User: The target is a DUF2508 domain-containing protein from Clostridia.

Target sequence: MKLFQRGKGAEEDIYRRLSFDPDSNTLVEEIAQARQEIEDAYENFQNASDPDLIDCYIYRGNAAWKRYRFLLRQAKMI

Starting nanobody, numbered sequentially along the chain: EVQLVESGGGLVQPGGSLTLSCAASGSISNFFPMAWYRQAPGKKRELVAEILITGFTDYMDSVKGRFTISRDNAKNSVYLQMNSLRAEDTAVYYCAAVDFRSGTFDYDHWGQGTLVTVSS

Folding the sequences together gives this model.
Amino acid sequence: MKLFQRGKGAEEDIYRRLSFDPDSNTLVEEIAQARQEIEDAYENFQNASDPDLIDCYIYRGNAAWKRYRFLLRQAKMI
Amino acid sequence: EVQLVESGGGLVQPGGSLTLSCAASGSISNFFPMAWYRQAPGKKRELVAEILITGFTDYMDSVKGRFTISRDNAKNSVYLQMNSLRAEDTAVYYCAAVDFRSGTFDYDHWGQGTLVTVSS
């Protein structure tokens, strides 16, 4: 059983601050996209049985994770 | 539930080497990022090294060329090889993991830490 995490701390604070800054709308959208890409890659990794697809989703997940971390650093500098 | 257990800390002379191990138990995936953090007394906890499934690694600047993070997926283990140790490397070293199933997208699984002391 997976417990739902509550209060993700700095990430939620970043989203709240960015939502009030019109110059940051693109960054908010990019963070959300990267997060979705991680979620999609993990879900597809779990459901794939073909070795090439498994590898595909591993690589996509890693790339999305690196982009997500980069975007969060950018958001903290605003 | 993921549990992380560090080992391999100890007392070592400057210029010496030490290998830290982190054994992960529970349902852990090769998909999840893993890392070593450290915290010296009176300092904030800091990311030392991170490893991803494809072998991508990142290091803090002060340890590049001296430390190597590696991963053995068959043993569910992550290692930190520390060479050319300096007094400034003295800290409690923590193994950490991201579990994307938790929804936090952050390092929220931690071991208890292993002490590394570099002293002449």
């Amino acid at each position: 059983m997976k417990l739902f995490q509550r209060g993700k701390g700095a990430e939620e604070d970043i989203y709240r601050r960015l939502s009030f800054d019109p110059d940051s709308n693109t960054l908010v959208e990019e963070i959300a996209q990267a997060r979705q890409e991680i979620e999609d890659a993990y879900e597809n990794f779990q459901n794939a049985s073909d070795p090439d697809l498994i590898d595909c989703y591993i690589y996509r997940g890693n790339a999305a994770w690196k982009r997500y971390r980069f975007l969060l650093r950018q958001a903290k500098m605003i | 539930e993921v549990q992380l257990v560090e080992s391999g800390g100890g007392l070592v002379q400057p210029g010496g080497s030490l290998t830290l191990s982190c054994a992960a138990s529970g349902s852990i995936s090769n998909f999840f990022p893993m890392a070593w953090y450290r915290q010296a007394p009176g300092k904030k906890r800091e990311l030392v090294a991170e490893i991803l499934i494809t072998g991508f690694t990142d290091y803090m600047d002060s340890v590049k060329g001296r430390f190597t993070i590696s991963r053995d997926n068959a043993k569910n283990s992550v290692y930190l090889q520390m060479n050319s140790l300096r007094a400034e490397d003295t800290a409690v070293y923590y193994c950490a993991a991201v579990d994307f199933r938790s929804g936090t997208f952050d390092y929220d699984h931690w071991g208890q830490g292993t002490l590394v002391t570099v002293s002449s």

Expert: All structures and binding changes described here are computational predictions, not experimental observations.

User: What does p.Thr104Glu, in the binder's CDR3, do?

Expert: Predicted binding is essentially unchanged. Thr104 rests against target Lys8, while the glutamate meets target Arg6 without forming a salt bridge. The added charge seems to offer little, and the starting design is kept.

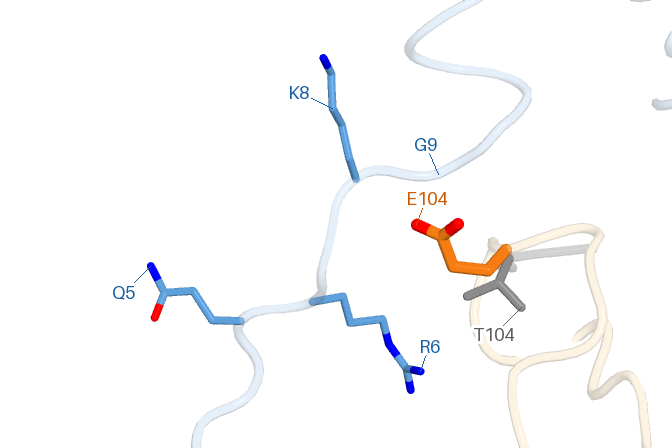
Close-up of p.Thr104Glu, with the old side chain gray, the new one orange, and target residues including Arg6 and Lys8 blue. Throughout, dashed lines are the polar contacts of just the one model drawn; the text follows the consensus of the predictions, so the two can differ.

User: What about p.Pro33Met in CDR1?

Expert: It is expected to hurt. Pro33 lies against target Trp65, and with methionine the binder cannot be placed reliably. A compact, rigid ring may suit this spot better than a long, flexible chain, so proline stays.

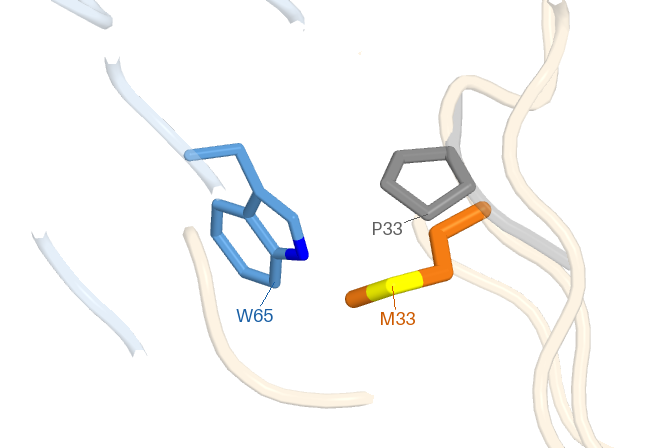
The p.Pro33Met substitution with target Trp65.

User: And p.Glu50Asp in CDR2?

Expert: Predicted affinity rises, making this the best design so far. The shorter acid keeps the salt bridge to target Arg69 but loses the hydrogen bond to target Trp65. Binder Thr104 leaves target Lys8, while binder Thr54 gains packing and a backbone hydrogen bond with target Asn62. The benefit may come from how CDR2 settles.

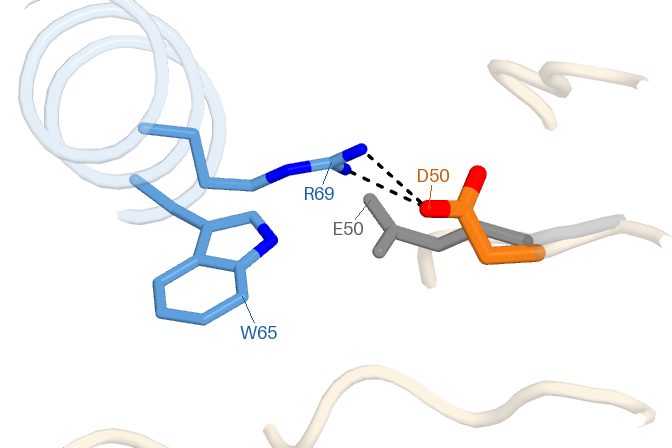
The p.Glu50Asp substitution with target Trp65 and Arg69.

User: How does p.Leu52Val/p.Phe105Ile fare, in CDR2 and CDR3?

Expert: Predicted binding is sharply reduced, and the candidate is dropped. Leu52 touched target Asn62, Trp65 and Lys66, while Phe105 nestled among target Arg35, Ile38, Glu39 and Tyr68. No dependable arrangement emerges afterward. Smaller, beta-branched side chains may fill these sites poorly, though their effects cannot be separated.

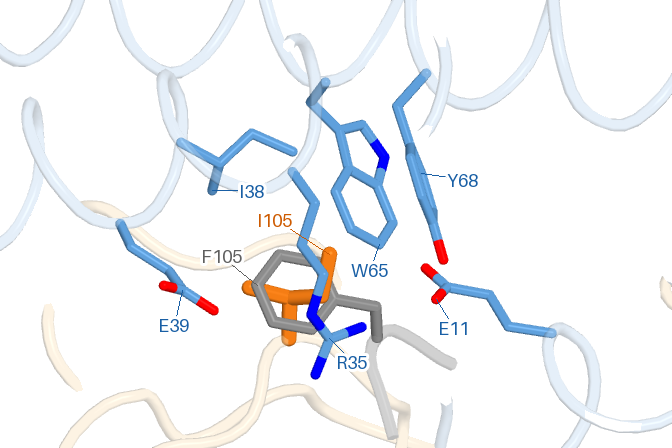
The p.Phe105Ile substitution with target residues including Arg35, Ile38, Glu39 and Tyr68.

User: What happens with p.Phe32Val/p.Arg101Ser/p.Ser102Arg, in CDR1 and CDR3?

Expert: Predicted affinity falls steeply, so none is kept. Phe32 and Arg101 both leaned on target Tyr42; valine loses that contact and serine only grazes it. Ser102 brushed target Gln5, whereas Arg102 finds no stable partner. Binder Phe100 now reaches Tyr42, apparently without making up for the lost bulk.

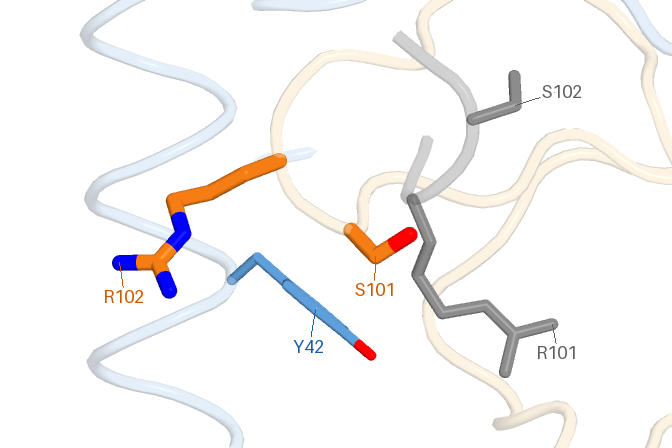
The p.Arg101Ser/p.Ser102Arg substitutions with target Tyr42.

User: What does p.Thr54Leu do in CDR2?

Expert: Predicted binding is reduced, and this candidate is set aside. Threonine touched target Tyr59 and hydrogen-bonded to target Asn62. Leucine, which has no hydroxyl, lies against target Ile58 and Tyr59. Binder Ile53 gains a backbone hydrogen bond to Asn62 and binder Phe56 meets Tyr59, but here these seem not to repay the loss.

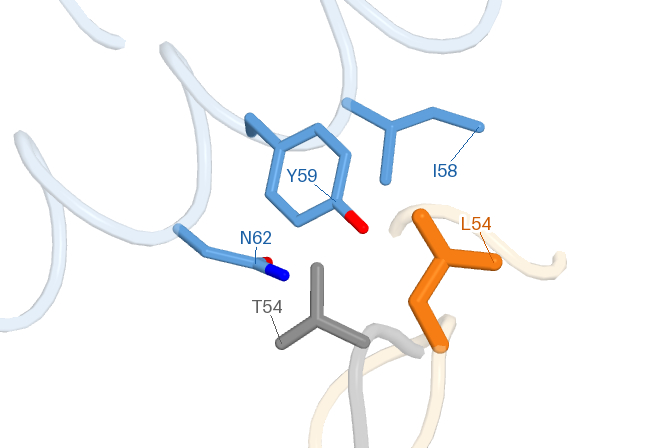
The p.Thr54Leu substitution with target Ile58, Tyr59 and Asn62.

User: And p.Phe32Ile/p.Phe100Leu/p.Ser102Ala, in CDR1 and CDR3?

Expert: These are expected to hurt badly and are discarded. Phe32 contacted target Tyr42, Phe100 spanned target Ile38 and Trp65, and Ser102 skimmed target Gln5. The new complex is too uncertain to read. Aliphatic side chains may be poor substitutes for flat rings against this aromatic surface.

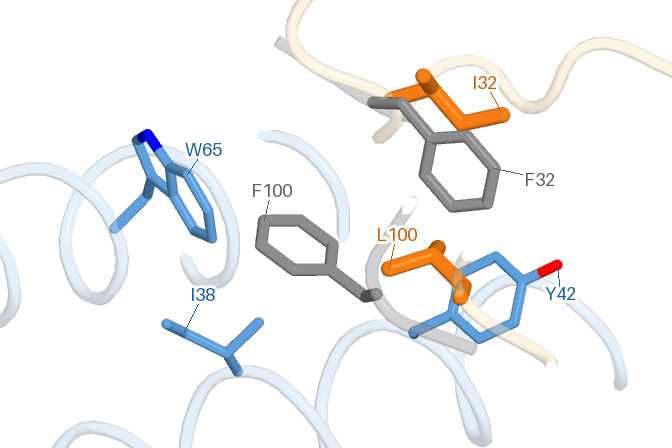
The p.Phe32Ile/p.Phe100Leu substitutions with target Ile38, Tyr42 and Trp65.

User: How about p.Leu52Glu/p.Phe100Val?

Expert: Predicted affinity falls far below that of the best design so far, so neither is adopted. Both original residues covered target Trp65, and the candidate has no trustworthy placement. Putting a charge beside that ring while shrinking another hydrophobic neighbor could undermine the patch.

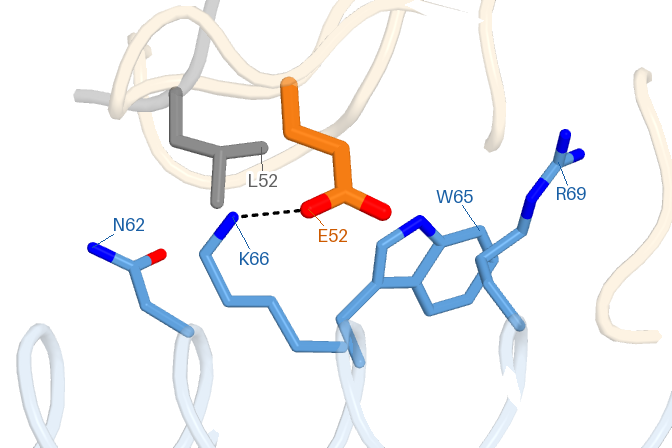
The p.Leu52Glu substitution with target Asn62, Trp65, Lys66 and Arg69.

User: What comes of p.Leu52Thr/p.Ile53Ser/p.Val98Leu, in CDR2 and CDR3?

Expert: Predicted binding is reduced, and the set is dropped. Thr52 keeps leucine's partners, and both it and Ser53 hydrogen-bond to target Asn62. Leu98 touches target Trp65, as valine did. However, the binder shifts: position 53 leaves target Ile58, Thr54 loses a hydrogen bond to Asn62, and Phe105 leaves target Glu39. The new polar contacts apparently do not compensate.

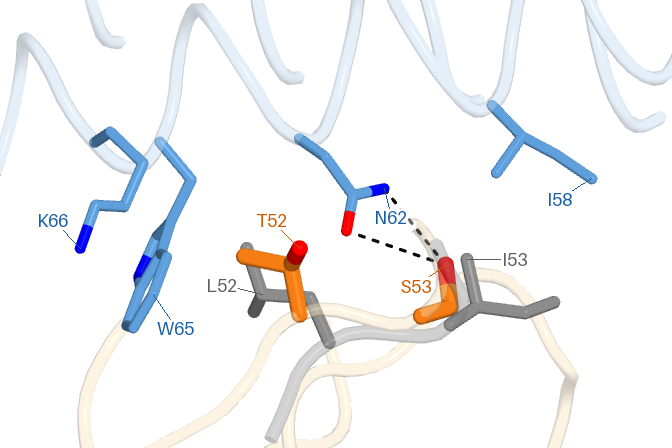
The p.Leu52Thr/p.Ile53Ser substitutions with target Ile58, Asn62, Trp65 and Lys66.

User: What does p.Val98Leu do alone?

Expert: It is expected to hurt greatly, so valine stays. Val98 sits against target Trp65, and with leucine the binding geometry becomes uncertain. Space there may be tight. The contacts do not explain why the previous candidate, which also carried leucine, suffers less.

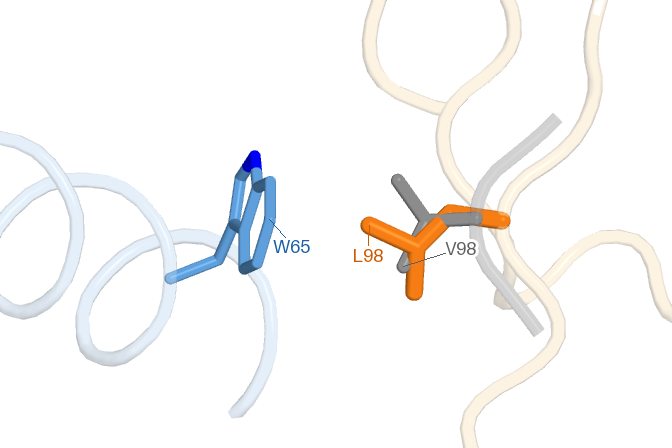
The p.Val98Leu substitution with target Trp65.

User: And p.Leu52Asn/p.Phe56Thr/p.Thr104Tyr, in CDR2 and CDR3?

Expert: Predicted affinity falls sharply, and none carries forward. Asn52 hydrogen-bonds to target Asn62 but gives up leucine's contacts with target Trp65 and Lys66. Position 56 also loses Lys66, and position 104 trades target Gly9 for glancing contact with target Phe4 and Lys8. The binder moves, and its Thr54 no longer hydrogen-bonds to Asn62. Disrupted CDR2 packing is a plausible cause.

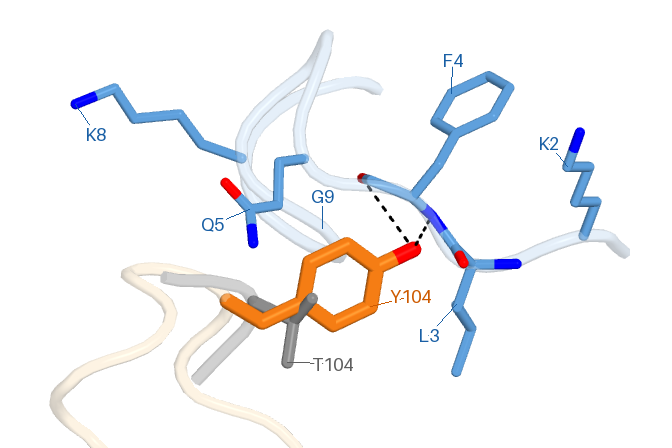
The p.Thr104Tyr substitution with target residues including Phe4, Lys8 and Gly9.

User: What happens with p.Ile53Met/p.Thr54Leu in CDR2?

Expert: Predicted binding is improved, and this becomes the best design so far. Met53 keeps isoleucine's contact with target Ile58, reaches target Phe45 and makes a backbone hydrogen bond to target Asn62. Leu54 again trades Asn62 for packing along target Ile58 and Tyr59, and binder Phe56 joins it at Tyr59. Binder Phe31 and Leu52 lose target Gly61 and Lys66, respectively.

Because p.Thr54Leu alone is unfavorable, methionine makes the difference in this setting. The backbone bond appears in both candidates, so the longer reach to Phe45 is the likelier reason.

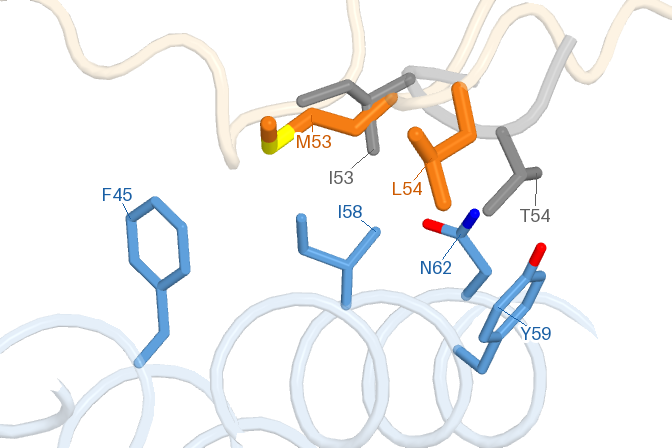
The p.Ile53Met/p.Thr54Leu substitutions with target Phe45, Ile58, Tyr59 and Asn62.

User: How does p.Met34Val/p.Asp108Gln fare, in CDR1 and CDR3?

Expert: Predicted binding is greatly reduced, so the pair is not adopted. Neither original residue has a lasting target contact, nor does Val34, and Gln108 only brushes target Arg6. The contacts do not explain this result.

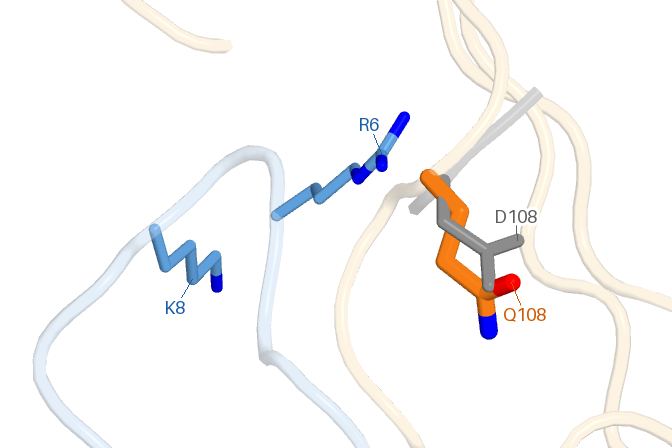
The p.Asp108Gln substitution with target Arg6 and Lys8.

User: What about p.Met34Val/p.Asp50Glu/p.Ser102Gly, across all three loops?

Expert: Together they are expected to help, giving a new best design so far. Asp50 had by now only a faint contact with target Arg69, whereas the restored glutamate lies against target Trp65 and hydrogen-bonds to it. Position 34 still has no steady partner, and Gly102 loses serine's slight touch on target Arg6. Engaging Trp65 may contribute, but no single substitution can take the credit.

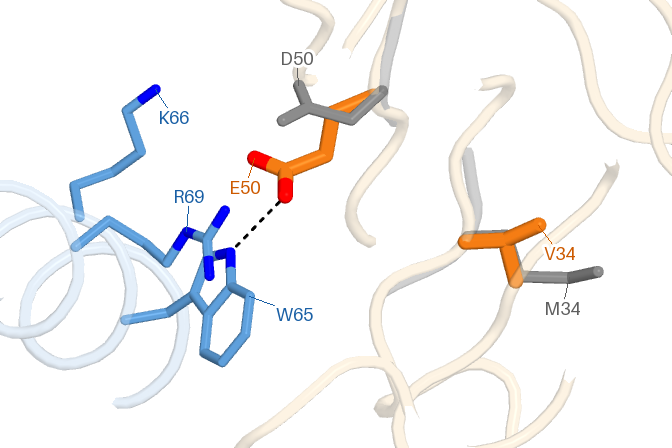
The p.Met34Val/p.Asp50Glu substitutions with target Trp65, Lys66 and Arg69.

User: And p.Asp58Tyr/p.Val98Leu/p.Phe105Trp, in CDR2 and CDR3?

Expert: Predicted affinity falls steeply, and the candidate is discarded. Tyrosine forfeits Asp58's salt bridge with target Lys66, while Leu98 and Trp105 keep their predecessors' partners. The binder repositions: its Glu50 pairs with target Arg69 and its Phe100 gains target Glu39 and Tyr42, but its Tyr107 leaves target Trp65. Lost charge and added bulk could both matter, and leucine at 98 was already unfavorable alone.

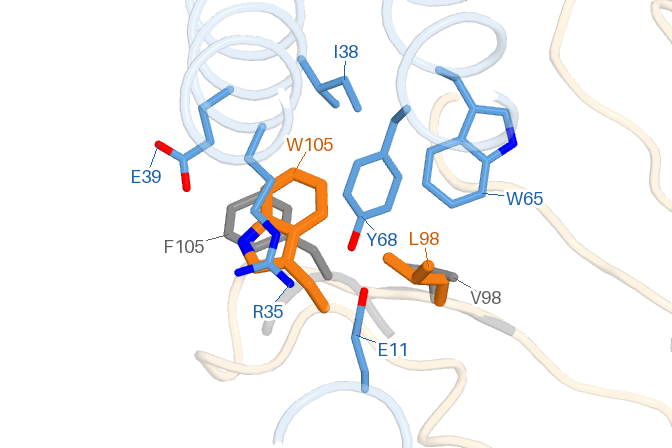
The p.Val98Leu/p.Phe105Trp substitutions, with the old binder laid onto the new pose and target residues including Arg35, Ile38, Trp65 and Tyr68.

User: What does p.Glu50Met/p.Phe56Met/p.Arg101Phe do?

Expert: It is expected to hurt severely and is not kept. Glu50, Phe56 and Arg101 engaged target Trp65, Tyr59 and Tyr42, respectively, and their replacements cannot be located with confidence. Losing glutamate's hydrogen bond may contribute, but the cause is unresolved.

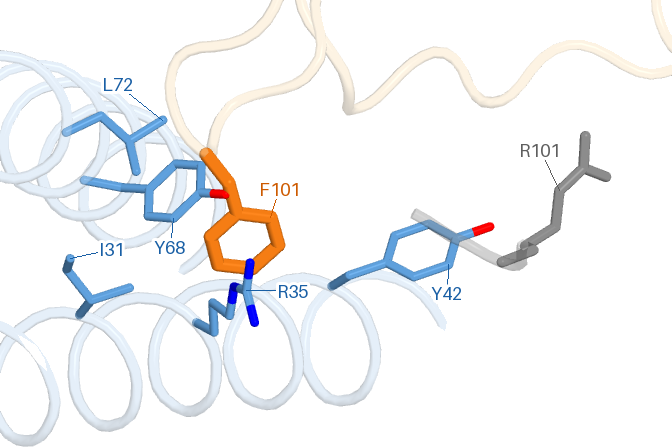
The p.Arg101Phe substitution, with the variant laid onto the earlier design's pose and target residues including Arg35, Tyr42 and Tyr68.

User: Which design comes out best overall?

Expert: It is the starting nanobody with p.Met34Val/p.Ile53Met/p.Thr54Leu/p.Ser102Gly, position 50 having returned to glutamate. Predicted binding is greatly improved over the start, with moderate confidence in the modelled interface.

Final sequence: EVQLVESGGGLVQPGGSLTLSCAASGSISNFFPVAWYRQAPGKKRELVAEILMLGFTDYMDSVKGRFTISRDNAKNSVYLQMNSLRAEDTAVYYCAAVDFRGGTFDYDHWGQGTLVTVSS

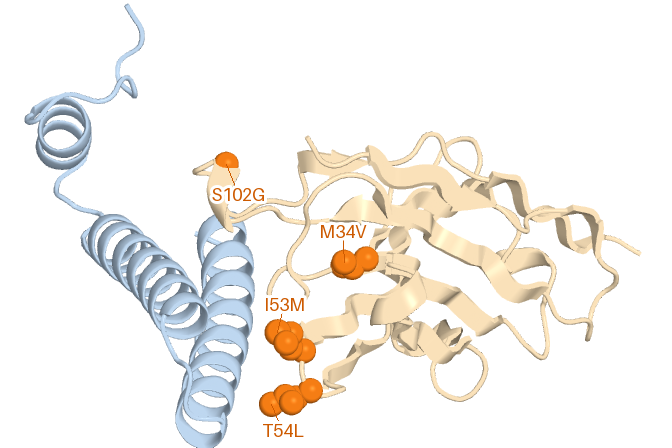
The whole final complex, with the target pale blue, the binder pale orange, and side chains that differ from the start as orange spheres.

User: What does this target want from a binder?

Expert: The predictions favor close hydrophobic cover of its helical surface. Target Trp65 is central, surrounded by binder Pro33, Leu52, Val98, Phe100 and Tyr107, with compact residues preferred at 33 and 98. Binder Phe31, Phe32 and Arg101 supply large side chains around target Tyr42, and binder Phe105 fills the site by target Ile38 and Tyr68. Toward target Phe45, Ile58 and Tyr59, the favored combination is a long, flexible Met53 with Leu54 and Phe56.

Among polar contacts, the predictions favor keeping binder Asp58 opposite target Lys66, a CDR2 hydrogen bond to target Asn62, and an acid at binder position 50, whose best length may depend on its neighbors.

They disfavor methionine at 33, leucine at 98, and Leu54 without Met53. Candidates that shrink the contacting aromatics or make Leu52 smaller or polar also fare poorly, though that evidence comes only from combined substitutions.